# Side-chain changes in a minibinder against a Digenea bromodomain

## Sequences and site

Target, a bromodomain-containing protein from Digenea (possibly a single domain of it): MATSRADITEVQLGRELLEALLSRANSHLTYLFMDEIDPEALGLRDYRKVVKEPMWLNKMIEKFSDGTYQNIREFVCDFRLMLLNCYRYNGVSSRIGRSAEKLELLFEQKLQLMSP

Starting binder, 94 residues: MSKPNKAFYYRKKIEKILAKLKNSNKENLEEIDELIEVMVEAGEDAKEPLKEVKEKVFKLLYSSDDDEAEKLKEEIIKELEEAIKELEEIEKEQ

Here is the predicted structure of the unmutated complex.
């Protein structure tokens, strides 16, 4: 939970950033990361060995909703973790890795616009 | 929009994507992006016809082997043809 007025504002900004990313215009990217990956359904060998801390967009939405995030950095860490998991398992040059790179570019650009 | 009219709408979009997939190389992810946008837009309206398509799209994007990716693209084409048939049946339900 947020611990100060500045933290409350940061959490609100993080929520707004995520909502902007989830706009319909970006659905071709965000759709791929909405839910927890089911490694068995996708035939992904050793996924749980490589990815120790799975992360996905619906989990981040839930963490905003239940007050888990105390500041924007916690959300940013989770978002970056989600992308890093994808790169670690699949590689940056993979088909899904290229989608993750596009999402990363969009996320980091929007995050930069929020910084004074 | 009624269920038959929504089915017609999504069938026409899927047909356009299918034509592009049949004429593109395997590195053209733009058609896969378009397909994802249709799946998101349709949501529950075309969930059952597109159920197998969603699975194959995810498998394609997670594929590390170009030969496997090409086979999955062929499967997506087949599943889209089956989805079109299912949507046509829904269009006839008046």
């Amino acid at each position: 939970m947020a611990t100060s007025r500045a933290d409350i504002t940061e959490v609100q900004l993080g929520r707004e950033l995520l909502e902007a990313l989830l706009s319909r215009a970006n659905s071709h990217l965000t759709y791929l990361f909405m839910d927890e990956i089911d490694p068995e359904a996708l035939g992904l060998r050793d996924y749980r060995k490589v990815v120790k801390e799975p992360m996905w967009l619906n989990k981040m939405i839930e963490k905003f909703s239940d007050g888990t995030y105390q500041n924007i950095r916690e959300f940013v860490c989770d978002f970056r973790l989600m992308l890093l998991n994808c790169y670690r398992y699949n590689g940056v040059s993979s088909r899904i890795g290229r989608s993750a790179e596009k999402l990363e570019l969009l996320f980091e650009q929007k995050l930069q616009l929020m910084s004074p | 929009m009624s269920k038959p009219n929504k089915a017609f709408y999504y069938r026409k979009k899927i047909e356009k994507i299918l034509a592009k997939l049949k004429n593109s190389n395997k590195e053209n992810l733009e058609e896969i992006d378009e397909l994802i946008e249709v799946m998101v837009e349709a949501g529950e309206d075309a969930k059952e016809p597109l159920k197998e398509v969603k699975e194959k799209v995810f498998k394609l994007l997670y594929s590390s082997d170009d030969d496997e990716a090409e086979k999955l693209k062929e499967e997506i084409i087949k599943e889209l043809e089956e989805a079109i048939k299912e949507l046509e049946e829904i269009e006839k339900e008046q």

Binder helix 2 lies along the target's Arg24, Ser27, His28, Tyr31 and Leu32. Helix 3 runs from target Tyr31 toward a largely nonpolar pocket lined by Ile37, Leu42, Leu44, Asn90 and Ile96, with Arg95 nearby.

All structures and all gains or losses in binding are computed, and none has been checked by experiment. Each step alters the running best, initially the starting binder, and is compared with it.

## The Tyr31 face and the Asn90 pocket

Step 1 combines p.Asp33Leu, p.Val40Ile, p.Phe58Ile and p.Ala69Asp, and gives a far poorer predicted binder. Originally, binder Asp33, Val40 and Phe58 share the target's Ser27–Leu32 surface, while Ala69 grazes target Arg95. The variant cannot be placed reliably, so its contacts offer no explanation.

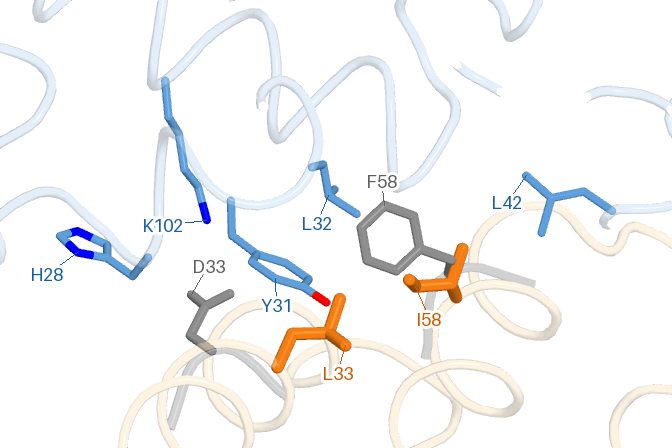
Changes p.Phe58Ile and p.Asp33Leu near target His28, Tyr31 and Leu32, with old side chains gray, new ones orange and target residues blue. In every panel, a dashed line is a polar contact in that particular model; the text counts only contacts that most of the models share.

In step 2, p.Tyr62Met, the modelled interface deteriorates. The tyrosine reaches target Ile37, Leu42, Leu44, Asn90 and Ile96, whereas methionine keeps only Leu44 and Ile96. In this setting, the slimmer side chain appears to fill the pocket less well.

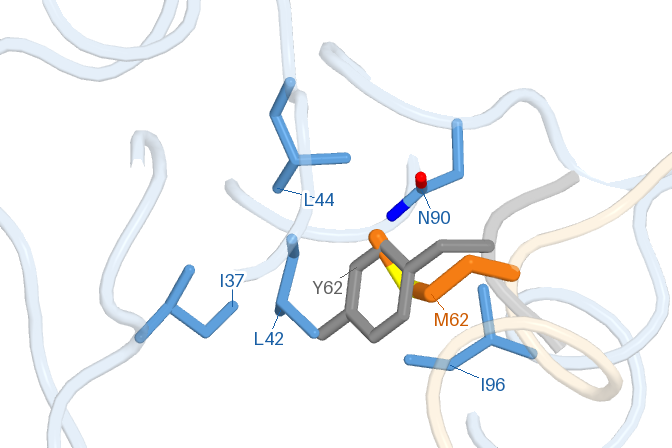
Change p.Tyr62Met among target Ile37, Leu42, Leu44, Asn90 and Ile96.

Step 3 pairs p.Glu37Lys with p.Phe58Tyr and is inferior by the score. Binder Tyr58 adds a hydrogen bond to the target's Tyr31 backbone and a contact with Leu42. However, Lys37 lacks the glutamate's hydrogen bond to target His28, and binder Ile36 leaves target Leu32. These losses may outweigh the gains.

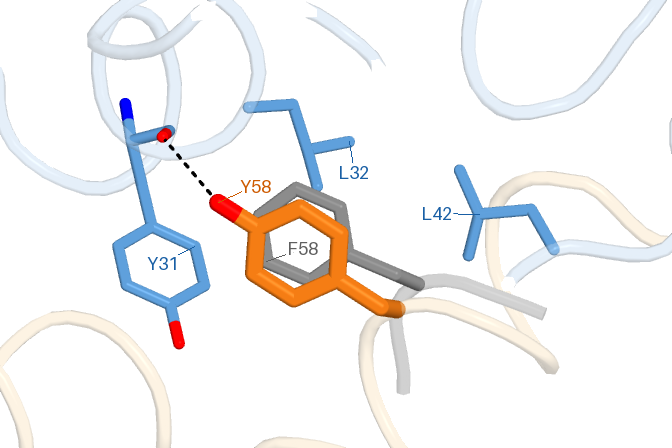
Change p.Phe58Tyr beside target Tyr31, Leu32 and Leu42.

Step 4, p.Leu61Gly with p.Tyr62Arg, is predicted to be harmful. Gly61 keeps the backbone hydrogen bond to target Ile96 but has no side chain to cover Leu32 and Ile96. Arg62 hydrogen-bonds to target Asn90 while giving up Ile37 and Leu42, and the salt bridge from binder Glu27 to target Arg98 disappears. The new polar bond seems a poor trade for nonpolar contact.

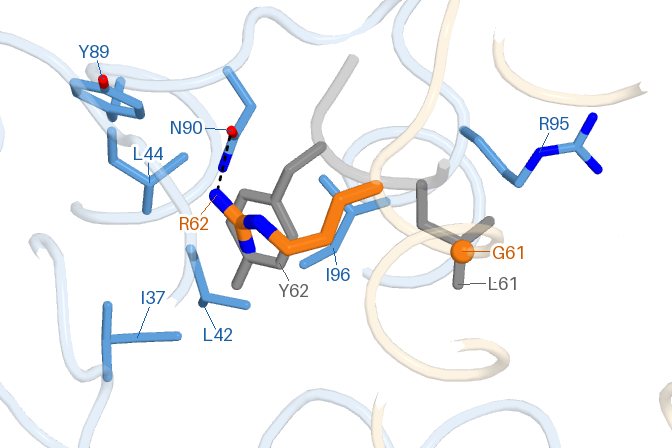
Changes p.Tyr62Arg and p.Leu61Gly near target Leu42, Asn90 and Ile96.

Step 5, p.Ile36Leu, leaves predicted binding about level. Both isomers rest against target His28, Tyr31 and Leu32, which suggests that either shape fits. Binder Lys54 gains a hydrogen bond to target Tyr31 without evident benefit. The starting design remains the running best.

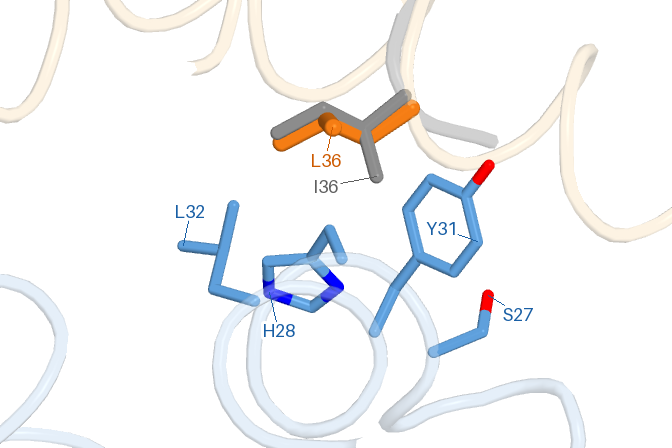
Change p.Ile36Leu against target His28, Tyr31 and Leu32.

## Around target Leu32, Arg95 and Ile96

With step 6, p.Leu60Phe and p.Leu61Met, the modelled interface improves, and this variant becomes the running best. Leu60 only brushed target Arg95, but Phe60 lies against it and bonds to it through the binder backbone. Met61 retains the leucine's contacts and adds Arg95, as does binder Leu29, although binder Asp66 loses its salt bridge there. Arginine's long stem and flat head suit nonpolar and aromatic neighbors, which may explain the pair's advantage.

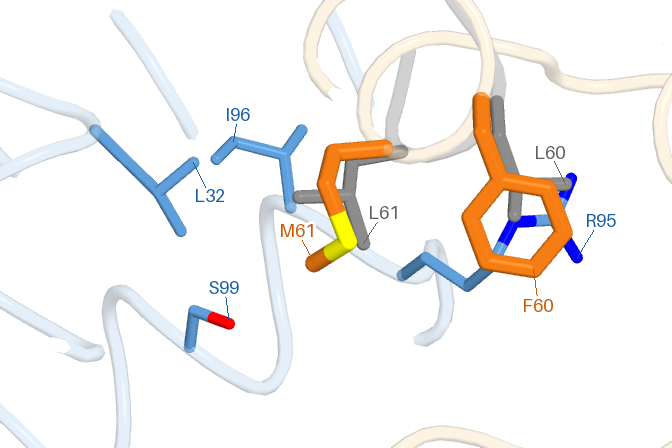
Changes p.Leu61Met and p.Leu60Phe around target Leu32, Arg95 and Ile96.

Step 7 introduces p.Ile36Phe, p.Val40Ala, p.Phe58Ile and p.Lys59Ser, and is far inferior by the score. Phe36 keeps the isoleucine's partners, and position 59 stays marginal. Ala40 withdraws from target Tyr31, Ile58 exchanges target Tyr31 and Leu32 for Leu42, and binder Met61 loses its side-chain contact with target Ile96. Thinner nonpolar coverage is a possible cause, but no single change can be blamed.

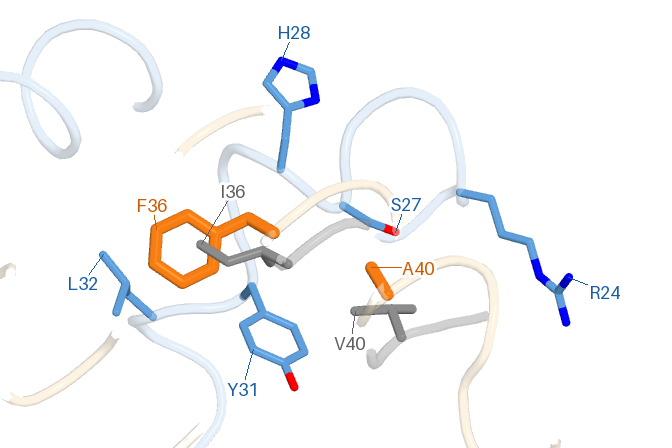
Changes p.Ile36Phe and p.Val40Ala facing target Ser27, His28, Tyr31 and Leu32.

In step 8, p.Met61Glu, the modelled interface deteriorates sharply. Glutamate keeps the backbone bond to target Ile96 but no longer nestles against that residue, and binder Phe60 and Ser63 lose their backbone bonds to target Arg95. Even with an arginine close by, a carboxylate is probably costly between target Leu32 and Ile96.

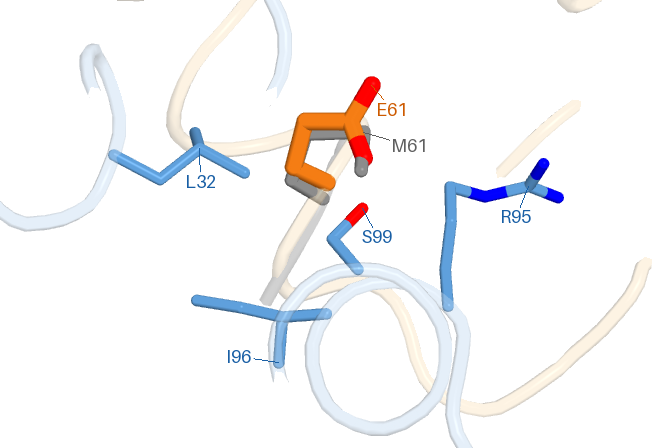
Change p.Met61Glu near target Leu32, Arg95 and Ile96.

## Along target Arg24, His28 and Tyr31

Step 9, p.Val40Gly, yields a better predicted binder and the new running best. Valine touched target Ser27 and Tyr31, while glycine only skims Tyr31, and binder Asp33 moves off target His28. The contacts do not explain the gain, though removing bulk might let helix 2 settle more comfortably.

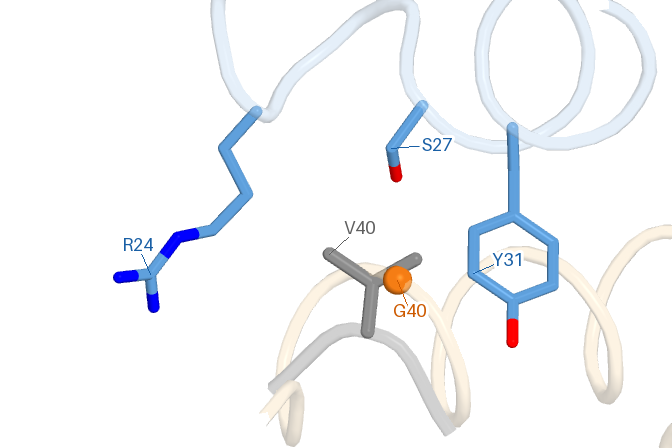
Change p.Val40Gly near target Arg24, Ser27 and Tyr31.

Step 10 applies p.Glu37Thr, p.Met39Asn, p.Glu41Leu and p.Phe58Met, a set predicted to be very harmful. Asn39 adds a hydrogen bond to target Tyr31, but Thr37 largely releases target His28, and Met58 keeps Leu32 without Tyr31. Leu41 still touches target Arg24 but cannot form the glutamate's salt bridge, which plausibly contributes to the decline.

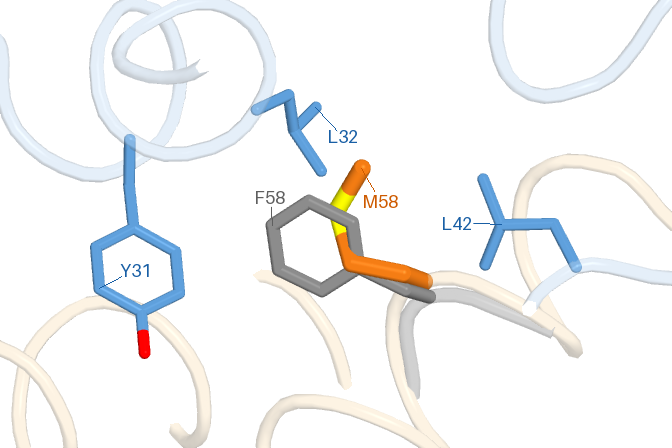
Change p.Phe58Met beside target Tyr31, Leu32 and Leu42.

Step 11, p.Lys54Met, makes a poorer predicted binder. Methionine meets target Tyr31 just as lysine did, and binder Ser63 gains a hydrogen bond to target Arg95. The charge is removed without any new partner for position 54, but the contacts show no clear reason for the loss.

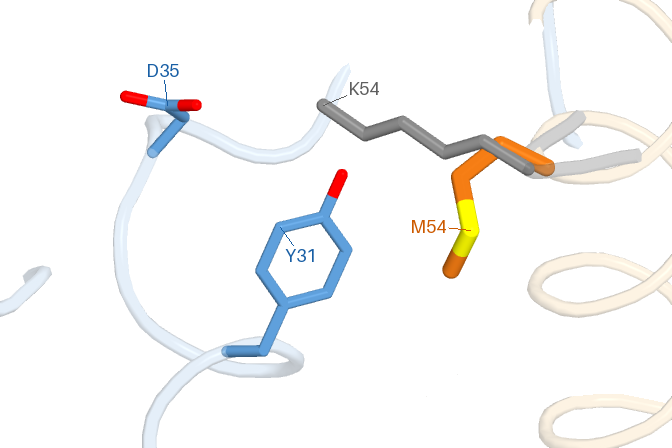
Change p.Lys54Met near target Tyr31 and Asp35.

Step 12, comprising p.Asp33Asn, p.Glu37Leu, p.Phe60Leu and p.Ala69Val, is inferior by the score. In the running best, binder Asp33 forms a salt bridge with target Lys102, which neutral asparagine cannot keep. Leu37 stays on target His28. Val69 reaches target Arg95, but Leu60 gives up the phenylalanine's close contact and backbone bond there. Either loss could matter.

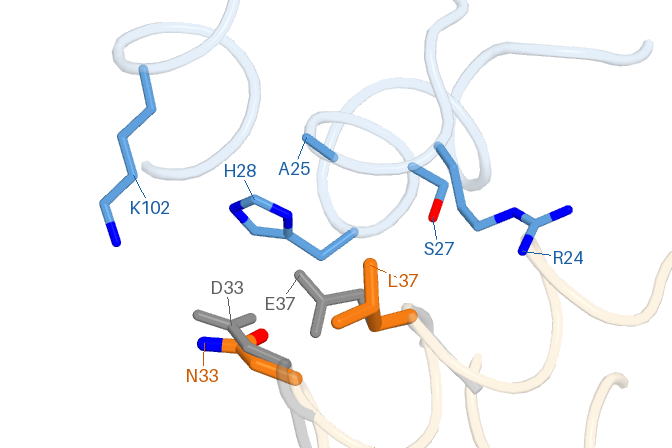
Changes p.Glu37Leu and p.Asp33Asn near target Ser27, His28 and Lys102.

After step 13, with p.Ile36Ala, p.Glu37Ala, p.Phe58Met and p.Ser63Thr, the modelled interface deteriorates. Ala37 and Thr63 preserve their predecessors' contacts. Ala36, however, is too short to cover target His28, Tyr31 and Leu32, and Met58 also leaves Tyr31, so this patch is probably underfilled. At target Arg95, binder Asp66 regains its salt bridge while Phe60 loses its backbone bond.

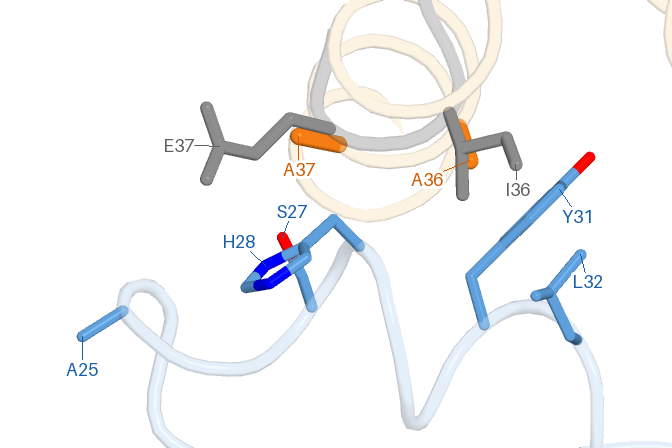
Changes p.Ile36Ala and p.Glu37Ala facing target Ser27, His28, Tyr31 and Leu32.

Step 14, p.Asp33Glu, is predicted to be harmless but brings no clear gain. The longer acid keeps the salt bridge with target Lys102, suggesting that either length serves. The step 9 design remains the running best.

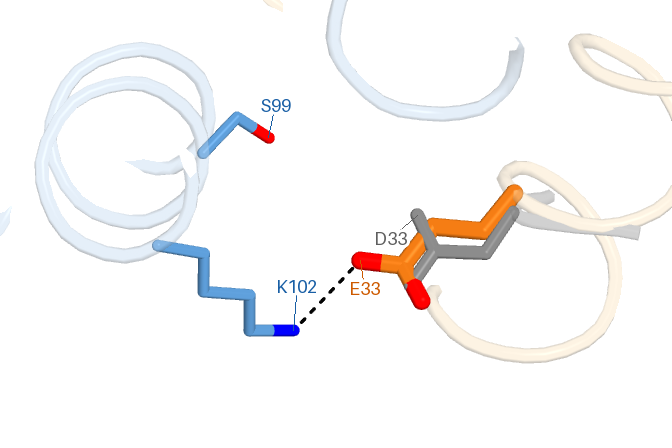
Change p.Asp33Glu near target Ser99 and Lys102.

## Helices 2 and 3 across the site

Step 15 brings together p.Glu41Asp, p.Lys54Asn, p.Phe58Leu and p.Ala69Gln, and gives a much poorer predicted binder. Asp41 retains the salt bridge with target Arg24, Asn54 adds a hydrogen bond to target Tyr31, and Gln69 stays peripheral. Leu58 loses target Tyr31 and scarcely reaches Leu32, while binder Phe60 and Ser63 both lose their backbone bonds to target Arg95. The damage may thus extend beyond the altered positions.

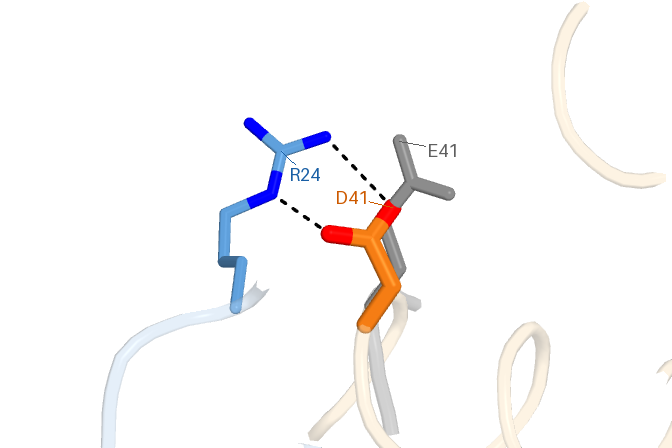
Change p.Glu41Asp beside target Arg24.

In step 16, p.Ile36Leu, p.Gly40Ala, p.Phe58Leu and p.Ser63Thr together come out about even by the score, and are not kept. Leu36 and Thr63 maintain the earlier contacts. Leu58 again makes little contact, while Ala40 now rests on target Tyr31 and may compensate. Leucine at 58 is therefore tolerated in this combination, which argues against blaming it alone for step 15.

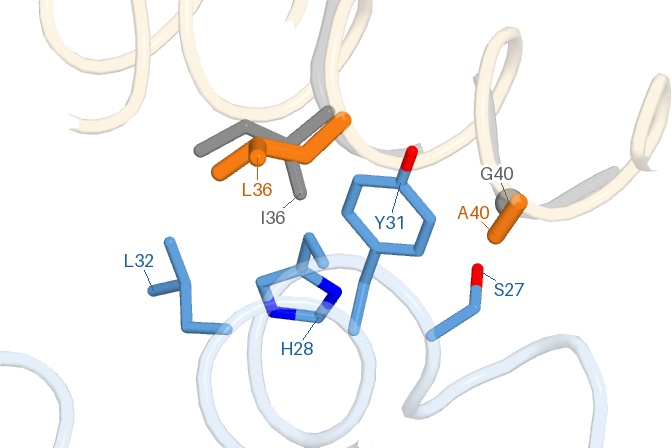
Changes p.Ile36Leu and p.Gly40Ala against target Ser27, His28, Tyr31 and Leu32.

Step 17 combines p.Glu37Gly, p.Lys54Met, p.Phe58Met and p.Tyr62Met; it is superior by the score and becomes the running best. Gly37 trades contact with target His28 for a backbone hydrogen bond to Ser27. Met54 spans target Tyr31 and Leu32, and Met58 shifts from Tyr31 to Leu42 while keeping Leu32. Met62 loses target Ile37 and Leu42 but keeps Leu44, Asn90 and Ile96 and adds Tyr89. At target Arg95, the salt bridge from binder Asp66 returns as Phe60's backbone bond goes.

Met54 and Met62 were each unfavorable alone in earlier designs, yet both reach more of the target here. Glycines at 37 and 40 may allow a closer fit that flexible methionines can fill, although no variant isolates this effect.

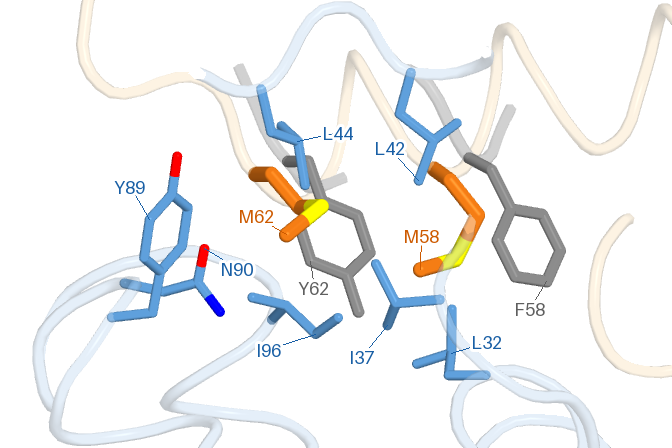
Changes p.Tyr62Met and p.Phe58Met among target Leu32, Leu42, Leu44, Tyr89, Asn90 and Ile96.

## The resulting interface

The best design overall retains the changes of steps 6, 9 and 17. It is a far better predicted binder than the start, with a confidently modelled interface.

Final binder: MSKPNKAFYYRKKIEKILAKLKNSNKENLEEIDELIGVMGEAGEDAKEPLKEVMEKVMKFMMSSDDDEAEKLKEEIIKELEEAIKELEEIEKEQ

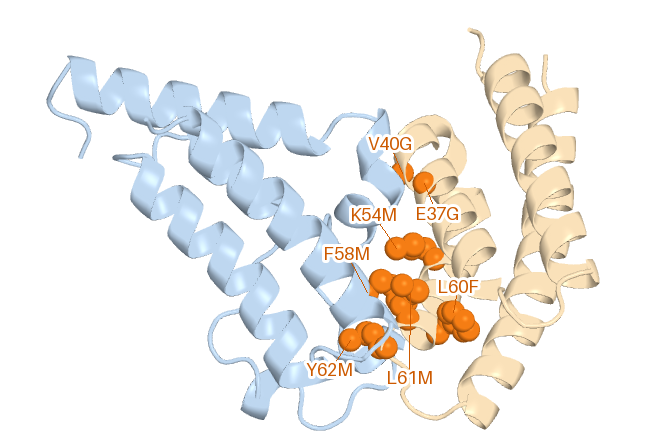
The whole final complex, with the target pale blue, the binder pale orange and side chains that differ from the start as orange spheres.

The predictions favor a continuous nonpolar surface on helix 3. Binder Met54 and Met58 cover target Tyr31, Leu32 and Leu42, while Phe60 and Met61 surround target Arg95, with Met61 also holding Ile96 through both side chain and backbone. Position 62 needs a large, mostly nonpolar residue for the pocket: tyrosine is preferred in the starting context, and methionine works alongside the other step 17 changes.

On helix 2, the models favor isoleucine or leucine at 36, against target His28, Tyr31 and Leu32, and little bulk at 40. Glycine at 37 is supported only in combination. At the edges, the final design pairs binder Glu41, Lys47 and Asp66 with target Arg24, Asp35 and Arg95, respectively.

The clearest thing to avoid is an acid at 61. Designs that shrink position 36, put isoleucine at 58 or lose the salt bridge to target Arg24 also fare poorly, though always with other changes present. Added hydrogen bonds do not reliably offset lost nonpolar contact, and a side chain's predicted value depends on its neighbors.